Design review of a minibinder against a Halomonas peptidase C39-like protein

The target was the peptidase C39-like domain-containing protein from Halomonas.

Target sequence: MNVPYYAQWETPSMIKDFLSKDAAPSQDPNWENSGAPSPEAYEKWSGHICGMACLKMALAYYTGTTFSLFHILNLAIQYGAYKESSGNIAGMIYAPAVNMLQQEFNITSKVLAPIAIDDVQQQWNDSRLFIASVHPSIRQTDTSPPARGGHLVLVTNITSKEITFHNPSGSDPASQINVTLEHHDFNRFFAQRGILLTG

Starting binder sequence: MTEKELIKIVKDILEMLAGGEQISLSPEEAKNPKYQAVVKALQEGAKEVKEKPGVPKYDIVAKHLDVYKKNPKIVEDIFKNLGS

The predicted pose of the binder on its target:
């Protein structure tokens, strides 16, 4: 079964403009579909919620139900998977997110940290999804990142040769949906941590 | 940022680290002595949170408060980069 694509912004064709700041997320004509209480709340959070987009895609795959980004985010905040203090936002925090997935959605998952992608492959079957921590420059695969996380993508398949993933902040369809990299190229961006979902 | 706000951010960081989150630094940040000092204090505090659950977290934060107060922007940067 194909995993449905959902970005962290509700109009994926505008992501390029949001990333370059040529448009503000509050100008997204579809912001209300996120479940945000206002365009201001949408703008405040939407750049921080790559993890919520990964969960939206995963939950649609496992349950057939499409939950809004802010429905999942509100639960994530309750569980401590996001924290806000003095105007600073931290998240997605992995262990609380695993607990939230089990308690609210009956989805079993586990934190893998540290982990090599080959070791994720050894656990892989067609029921698995992996939320992978990567450097955000993965949307431009010819870069040399500082080998650091900061962004989450949803890995939908791992073979002996390639890794296929959805990128919630990809700037065009080629960088958003079913992005496929050889292990060597993926590893340049991979922070060797994430959440393995088993369903 | 007030001292009360700083203490709250540090408590949150210590809880997240004790829960298994990891601090990620860029290569430049990792070489900066101010980042090194804050990270060391946070890692020591997180270890104490994990090993001594009966000790109030405020007391654990207080042991390194001078380091955090000298570097509030670094504390904020670390907080914002936890997770993901």
């Amino acid at each position: 079964m194909n995993v449905p694509y959902y970005a962290q912004w509700e109009t994926p064709s505008m992501i390029k403009d949001f990333l370059s700041k040529d448009a503000a997320p509050s100008q997204d004509p579809n912001w209300e579909n996120s479940g945000a209480p206002s365009p201001e709340a949408y703008e405040k959070w939407s750049g921080h919620i790559c993890g919520m987009a990964c969960l939206k895609m995963a939950l649609a795959y496992y349950t057939g139900t499409t939950f809004s980004l802010f429905h999942i985010l509100n639960l994530a905040i309750q569980y401590g998977a996001y924290k806000e203090s003095s105007g600073n936002i931290a998240g997605m925090i992995y262990a609380p997110a695993v607990n939230m997935l089990q308690q609210e959605f009956n989805i079993t998952s586990k934190v893998l940290a540290p982990i090599a992608i080959d070791d994720v492959q050894q656990q892989w079957n067609d029921s698995r999804l992996f939320i992978a921590s990567v450097h955000p420059s993965i949307r431009q695969t010819d870069t040399s990142p500082p080998a650091r996380g900061g962004h989450l993508v949803l890995v939908t398949n791992i073979t002996s040769k390639e890794i296929t993933f959805h990128n919630p902040s990809g700037s065009d369809p080629a960088s958003q949906i079913n992005v496929t990299l050889e292990h060597h190229d993926f590893n340049r961006f991979f922070a060797q941590r994430g959440i393995l979902l088993t369903g | 940022m007030t001292e009360k706000e700083l203490i709250k951010i540090v408590k949150d960081i210590l809880e997240m680290l004790a829960g298994g989150e990891q601090i990620s630094l860029s290569p430049e940040e990792a070489k900066n002595p101010k980042y090194q000092a804050v990270v060391k204090a946070l890692q020591e505090g997180a270890k104490e949170v994990k090993e001594k659950p009966g000790v109030p977290k405020y007391d654990i934060v207080a042991k390194h408060l001078d380091v955090y107060k000298k570097n509030p922007k670094i504390v904020e940067d670390i907080f914002k980069n936890l997770g993901s």

All structures and binding outcomes described here were predicted by computation, and none was measured in a laboratory.

The first step made the binder mutation N81D, and the variant was predicted to bind better. In helix 5, N81 had no steady target contact, whereas D81 grazed target R193, perhaps helped by their opposite charges. Binder S26 also gained packing on target A147, while binder I9 left target S85. This variant became the reference, the best design so far and the base for further mutations.

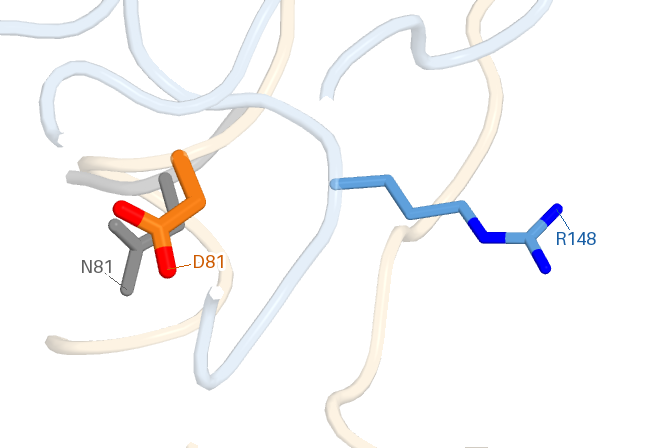
N81D near target R148, with the old side chain in gray, the new one in orange and the target in blue. Throughout, dashed lines are the polar contacts of just the one model drawn; the discussion ignores those that don't recur across predictions.

Incorporating E76W sharply reduced predicted affinity. The helix 5 glutamate had packed against target N88. With the bulkier tryptophan the binder could not be placed reliably, so no contacts explained the loss.

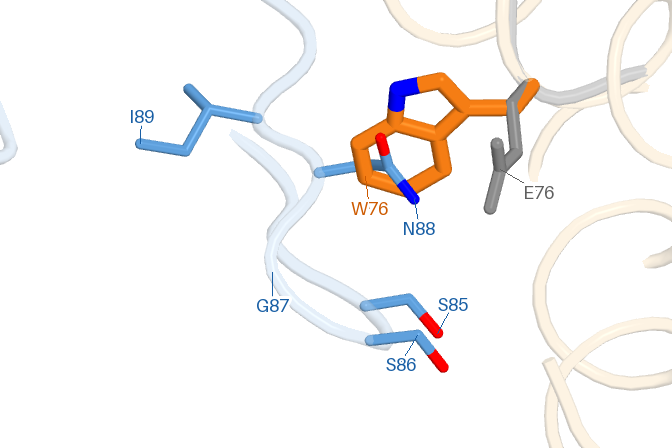
E76W laid onto the earlier pose, beside target S85, S86, G87, N88 and I89.

Once E21V was introduced, the modelled binder held the target far more loosely. Loop residue E21 had rested on target I93 and hydrogen-bonded to the backbone of target Y94. Valine's side chain cannot form that bond, a possible cause, although the variant's pose was uncertain.

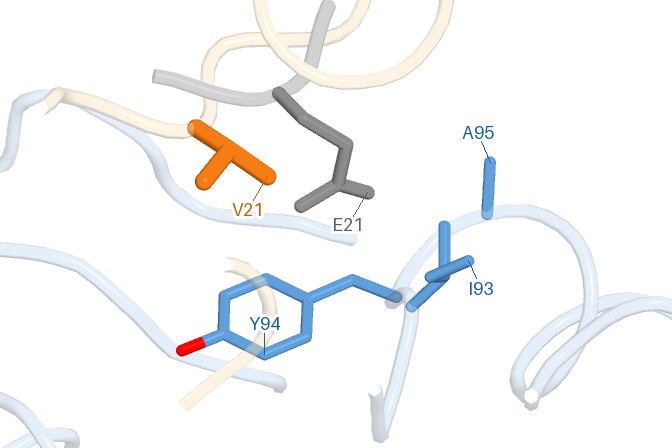
E21V beside target I93, Y94 and A95.

For M16I+S24N+E76W, the computed verdict was a loss. In helix 1, I16 kept methionine's packing on target K83 and I93 but lost A90. Loop residue N24 only brushed target R148 and R193, where serine had hydrogen-bonded to R193. W76 reached target S85 and S86 as well as N88. This step alone could not apportion the blame.

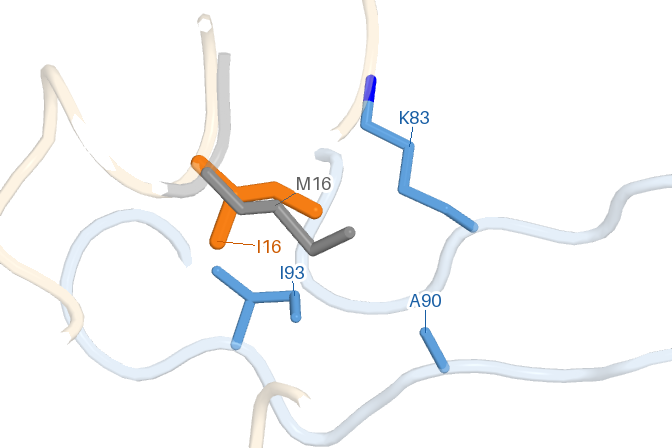
M16I beside target K83, A90 and I93.

Given E15D+E21V+S24M, expected binding was greatly diminished, and no dependable pose emerged. The mutations put three polar links at risk: the salt bridge from E15 in helix 1 to target K83, and the hydrogen bonds from E21 to target Y94 and from S24 to target R193. E21V had already done badly alone and may have been enough.

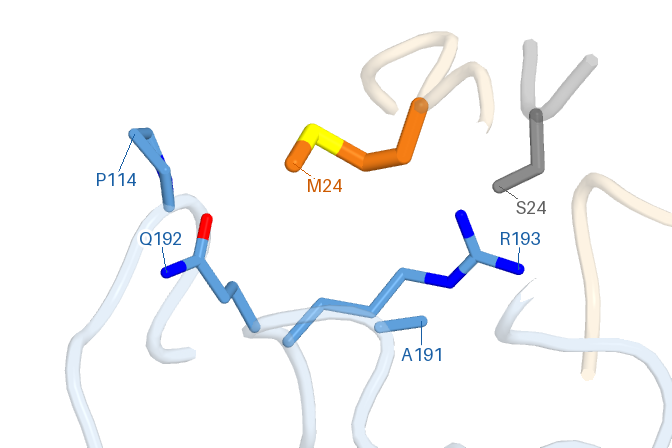
S24M beside target P114, A191, Q192 and R193.

When the reference was changed by M16I+E76W, it was predicted to bind far more strongly. The pose shifted, and W76 lay across target S85, N88, I89 and A90, where glutamate had met only N88. A broad indole ring plausibly suited these strands. I16 moved from target K83, A90 and I93 to A95. Binder M1 and E5 gained hydrogen bonds to target S86 and S85 respectively, and binder D12 a salt bridge to target K83, while binder E21 and S26 lost their earlier contacts.

Since E76W had failed alone, it apparently needed M16I in this background. The comparison also implicated S24N in the earlier triple mutant containing this pair. M16I+E76W was carried into the new reference.

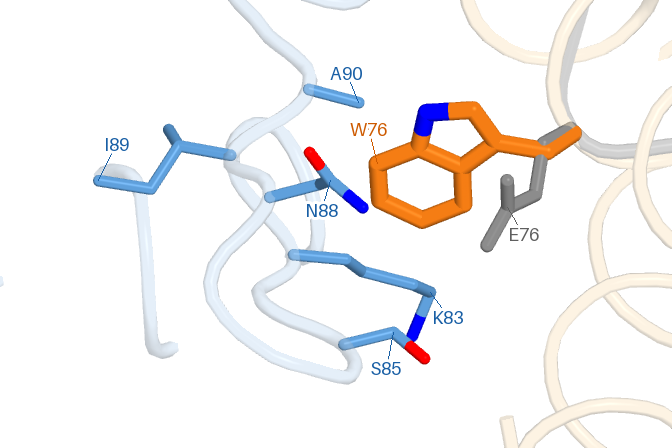
E76W with the old binder laid onto the new pose, beside target K83, S85, N88, I89 and A90.

The S84V variant came out far worse in predicted binding. The binder's terminal serine had hydrogen-bonded through its side chain to the backbone of target G91. Valine kept backbone bonds to target M92 and S133 and added one to G150, but lost the contacts with G91, R193 and L152. The site seemed to need a hydrogen-bonding side chain.

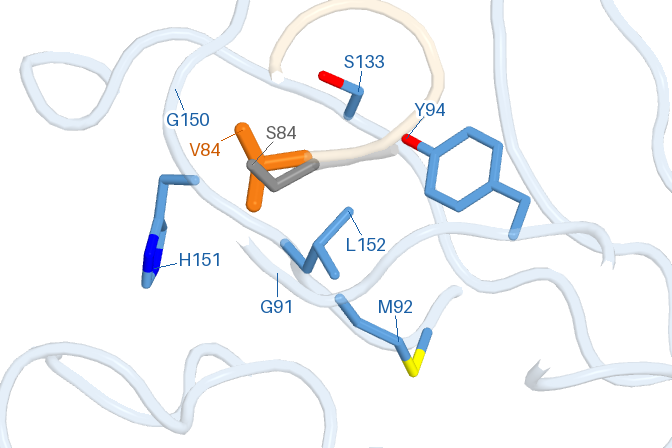
S84V among target G91, M92, Y94, S133, G150, H151 and L152.

Incorporating the reversion D81N greatly lowered computed affinity. The light contact with target R193 disappeared and the pose shifted. Binder M1 and E5 lost their hydrogen bonds, and binder I16 slid from target A95 back to K83 and I93. The aspartate may have mattered mainly by favoring the newer pose.

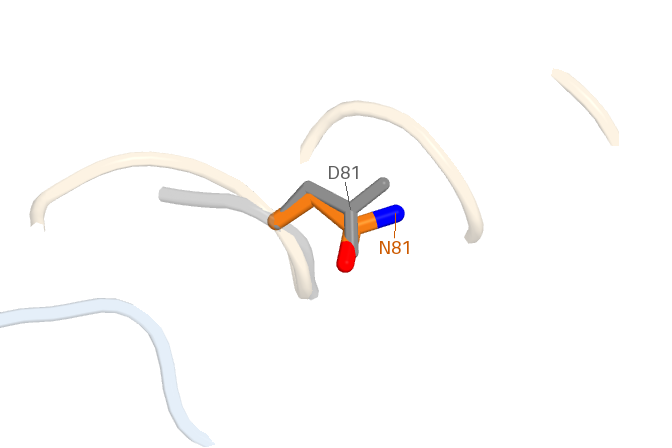
D81N with the old binder laid onto the new pose.

With Q22M+L65I+W76E in place, the binder was predicted to hold more loosely. Neither loop position 22 nor position 65 in helix 4 had a steady target contact before or after. E76 replaced the broad tryptophan packing with a hydrogen bond to target N88, and a shift in pose again cost binder M1 and E5 their bonds. Losing the ring was the likeliest cause, though it was not isolated.

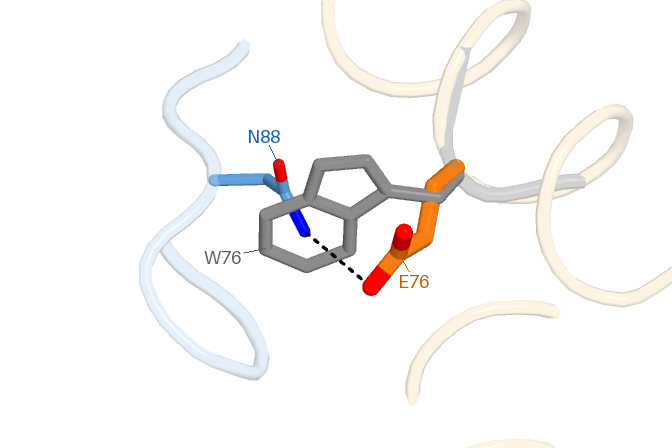
W76E with the old binder laid onto the new pose, beside target N88.

The computed verdict on E5Y+D12E was a large loss. In helix 1, E5 had hydrogen-bonded to target S85 and D12 had formed a salt bridge with target K83. A bulky ring or a longer acid could have disturbed these links, but the variant gave no trustworthy pose to check.

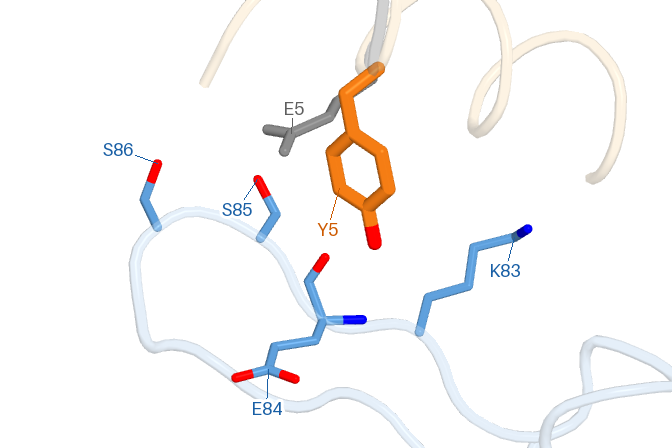
E5Y laid onto the earlier pose, beside target K83, E84, S85 and S86.

Given S24N+F79V+D81N, expected binding improved. In helix 5, F79 had packed on target K83, A90 and I93, while the smaller valine only skimmed K83 and I93. Binder W76 gained packing on target K83, perhaps using the freed room. N24 lightly met target A113 and P114, where serine had had no steady partner, and N81 grazed target R193 as aspartate had. No single mutation could be credited, but S24N and D81N had both hurt earlier, so context evidently mattered. All three entered the reference.

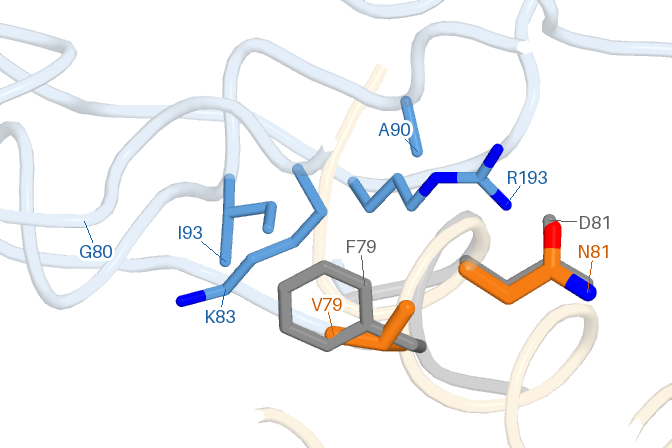
F79V and D81N with target G80, K83, A90, I93 and R193.

When the binder carried N81E, it was predicted to bind far less strongly. Glutamate turned a glancing contact with target R193 into a salt bridge and a backbone hydrogen bond. Meanwhile binder I16 traded target A95 for I93, and binder E5 lost packing on target S85. The new pairing may have pulled helix 1 out of position, but the contacts did not clearly explain so large a loss.

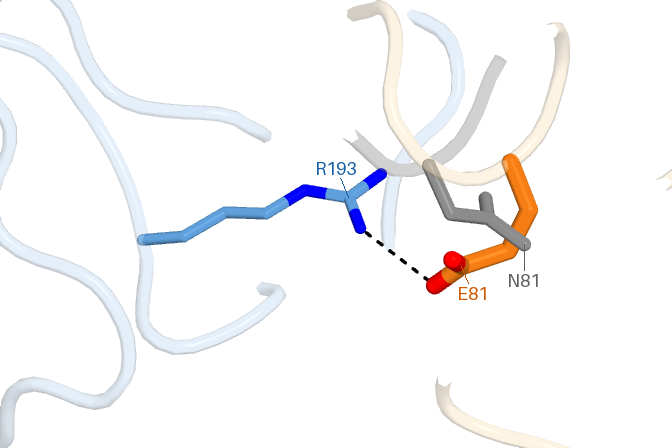
N81E beside target R193.

The I16M+S84K variant was modelled as binding much worse. M16 packed on target I93 and A95 rather than A95 and P96. K84 kept serine's hydrogen-bond partners and added the backbone of target H48, along with packing on target G91 and G150, while binder E5 lost packing on target S85. The extra contacts may have come at the price of confining a long, charged side chain.

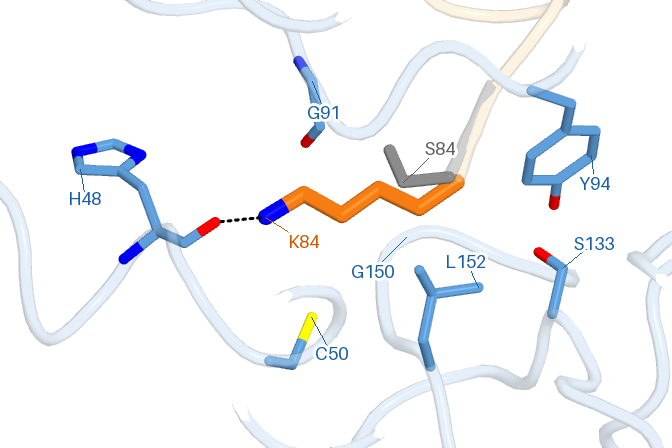
S84K among target H48, C50, G91, Y94, S133, G150 and L152.

Incorporating I16M alone left predicted affinity about the same. Methionine kept the packing on target A95 and P96 and added I93. This pointed to S84K as the cause of the preceding loss, and suggested that either hydrophobic residue now served at position 16. The reference kept isoleucine.

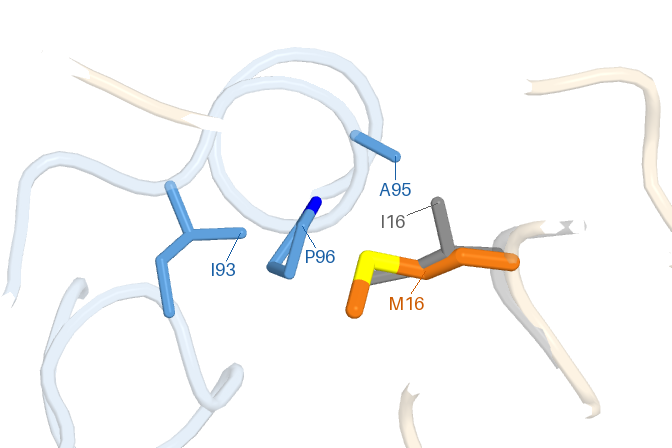
I16M beside target I93, A95 and P96.

Once W76R+N81W+L82Y was introduced into helix 5, modelled binding became far looser. W76 had covered target K83, E84, S85, N88, I89 and A90, N81 had grazed target R193, and the backbone of L82 had paired with that of target Y94. Without a reliable new pose, the loss of the indole at 76 and the added bulk at 81 and 82 all remained possible causes.

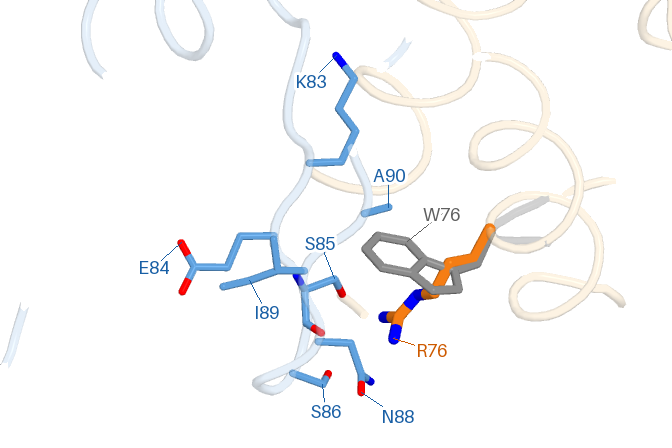
W76R laid onto the earlier pose, beside target K83, E84, S85, S86, N88, I89 and A90.

For E21K, the predicted verdict was a heavy loss. E21 had by now settled against target V111, and the lysine variant could not be placed with confidence. Repulsion from nearby target R193 was conceivable, though uncharged valine had also failed here in the earlier pose, suggesting a preference for glutamate itself.

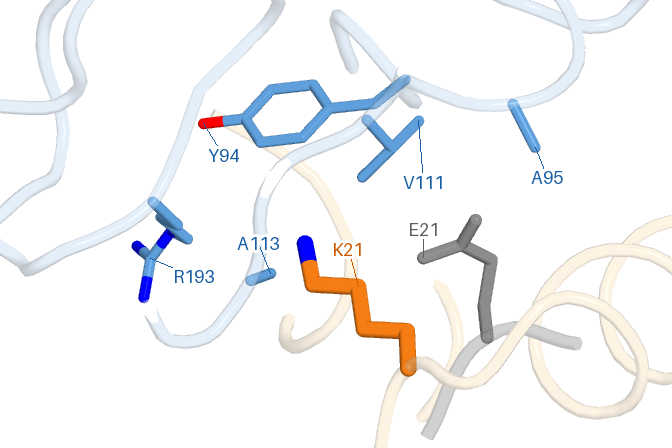
E21K with target Y94, A95, V111, A113 and R193.

Given E5Q+E21Y+W76L, expected binding was much diminished, and the pose was unresolved. The mutations altered the binder's partners for target S85, target V111 and the strand surface under W76. Leucine offers less flat area than tryptophan, but its share of the loss was unknown.

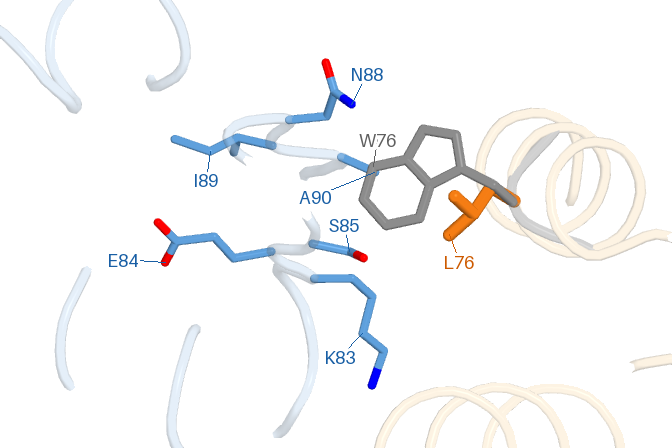
W76L laid onto the earlier pose, beside target K83, E84, S85, N88, I89 and A90.

The best design overall was the reference produced by S24N+F79V+D81N. With position 81 restored, it differed from the start by M16I+S24N+E76W+F79V. It was predicted to bind far better than the starting binder, with a confidently modelled interface.

Final binder sequence: MTEKELIKIVKDILEILAGGEQINLSPEEAKNPKYQAVVKALQEGAKEVKEKPGVPKYDIVAKHLDVYKKNPKIVWDIVKNLGS

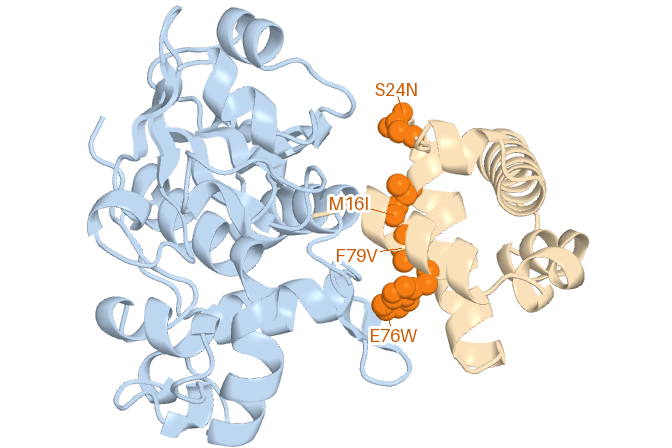
The final complex, with the target in pale blue, the binder in pale orange and the side chains that differ from the start as orange spheres.

The predictions favored a tryptophan at binder position 76, spread over the target strands at K83 to S85 and N88 to A90, although its benefit depended on the surrounding sequence. In helix 1 they favored isoleucine or methionine at 16 against target A95 and P96, with E5 bonded to target S85 and D12 paired with target K83. They also favored glutamate at 21 and a small, polar serine at 84 bonded to target G91. Backbone hydrogen bonds from binder residues 82 to 84 tied that end to target M92, Y94, S133, G150 and R193.

The predictions argued against valine or lysine at binder positions 21 and 84, and against glutamate at 81 despite its salt bridge. The choices at 24 and 81 depended on the rest of the binder, and the most favored combination set asparagine at both alongside a small valine at 79.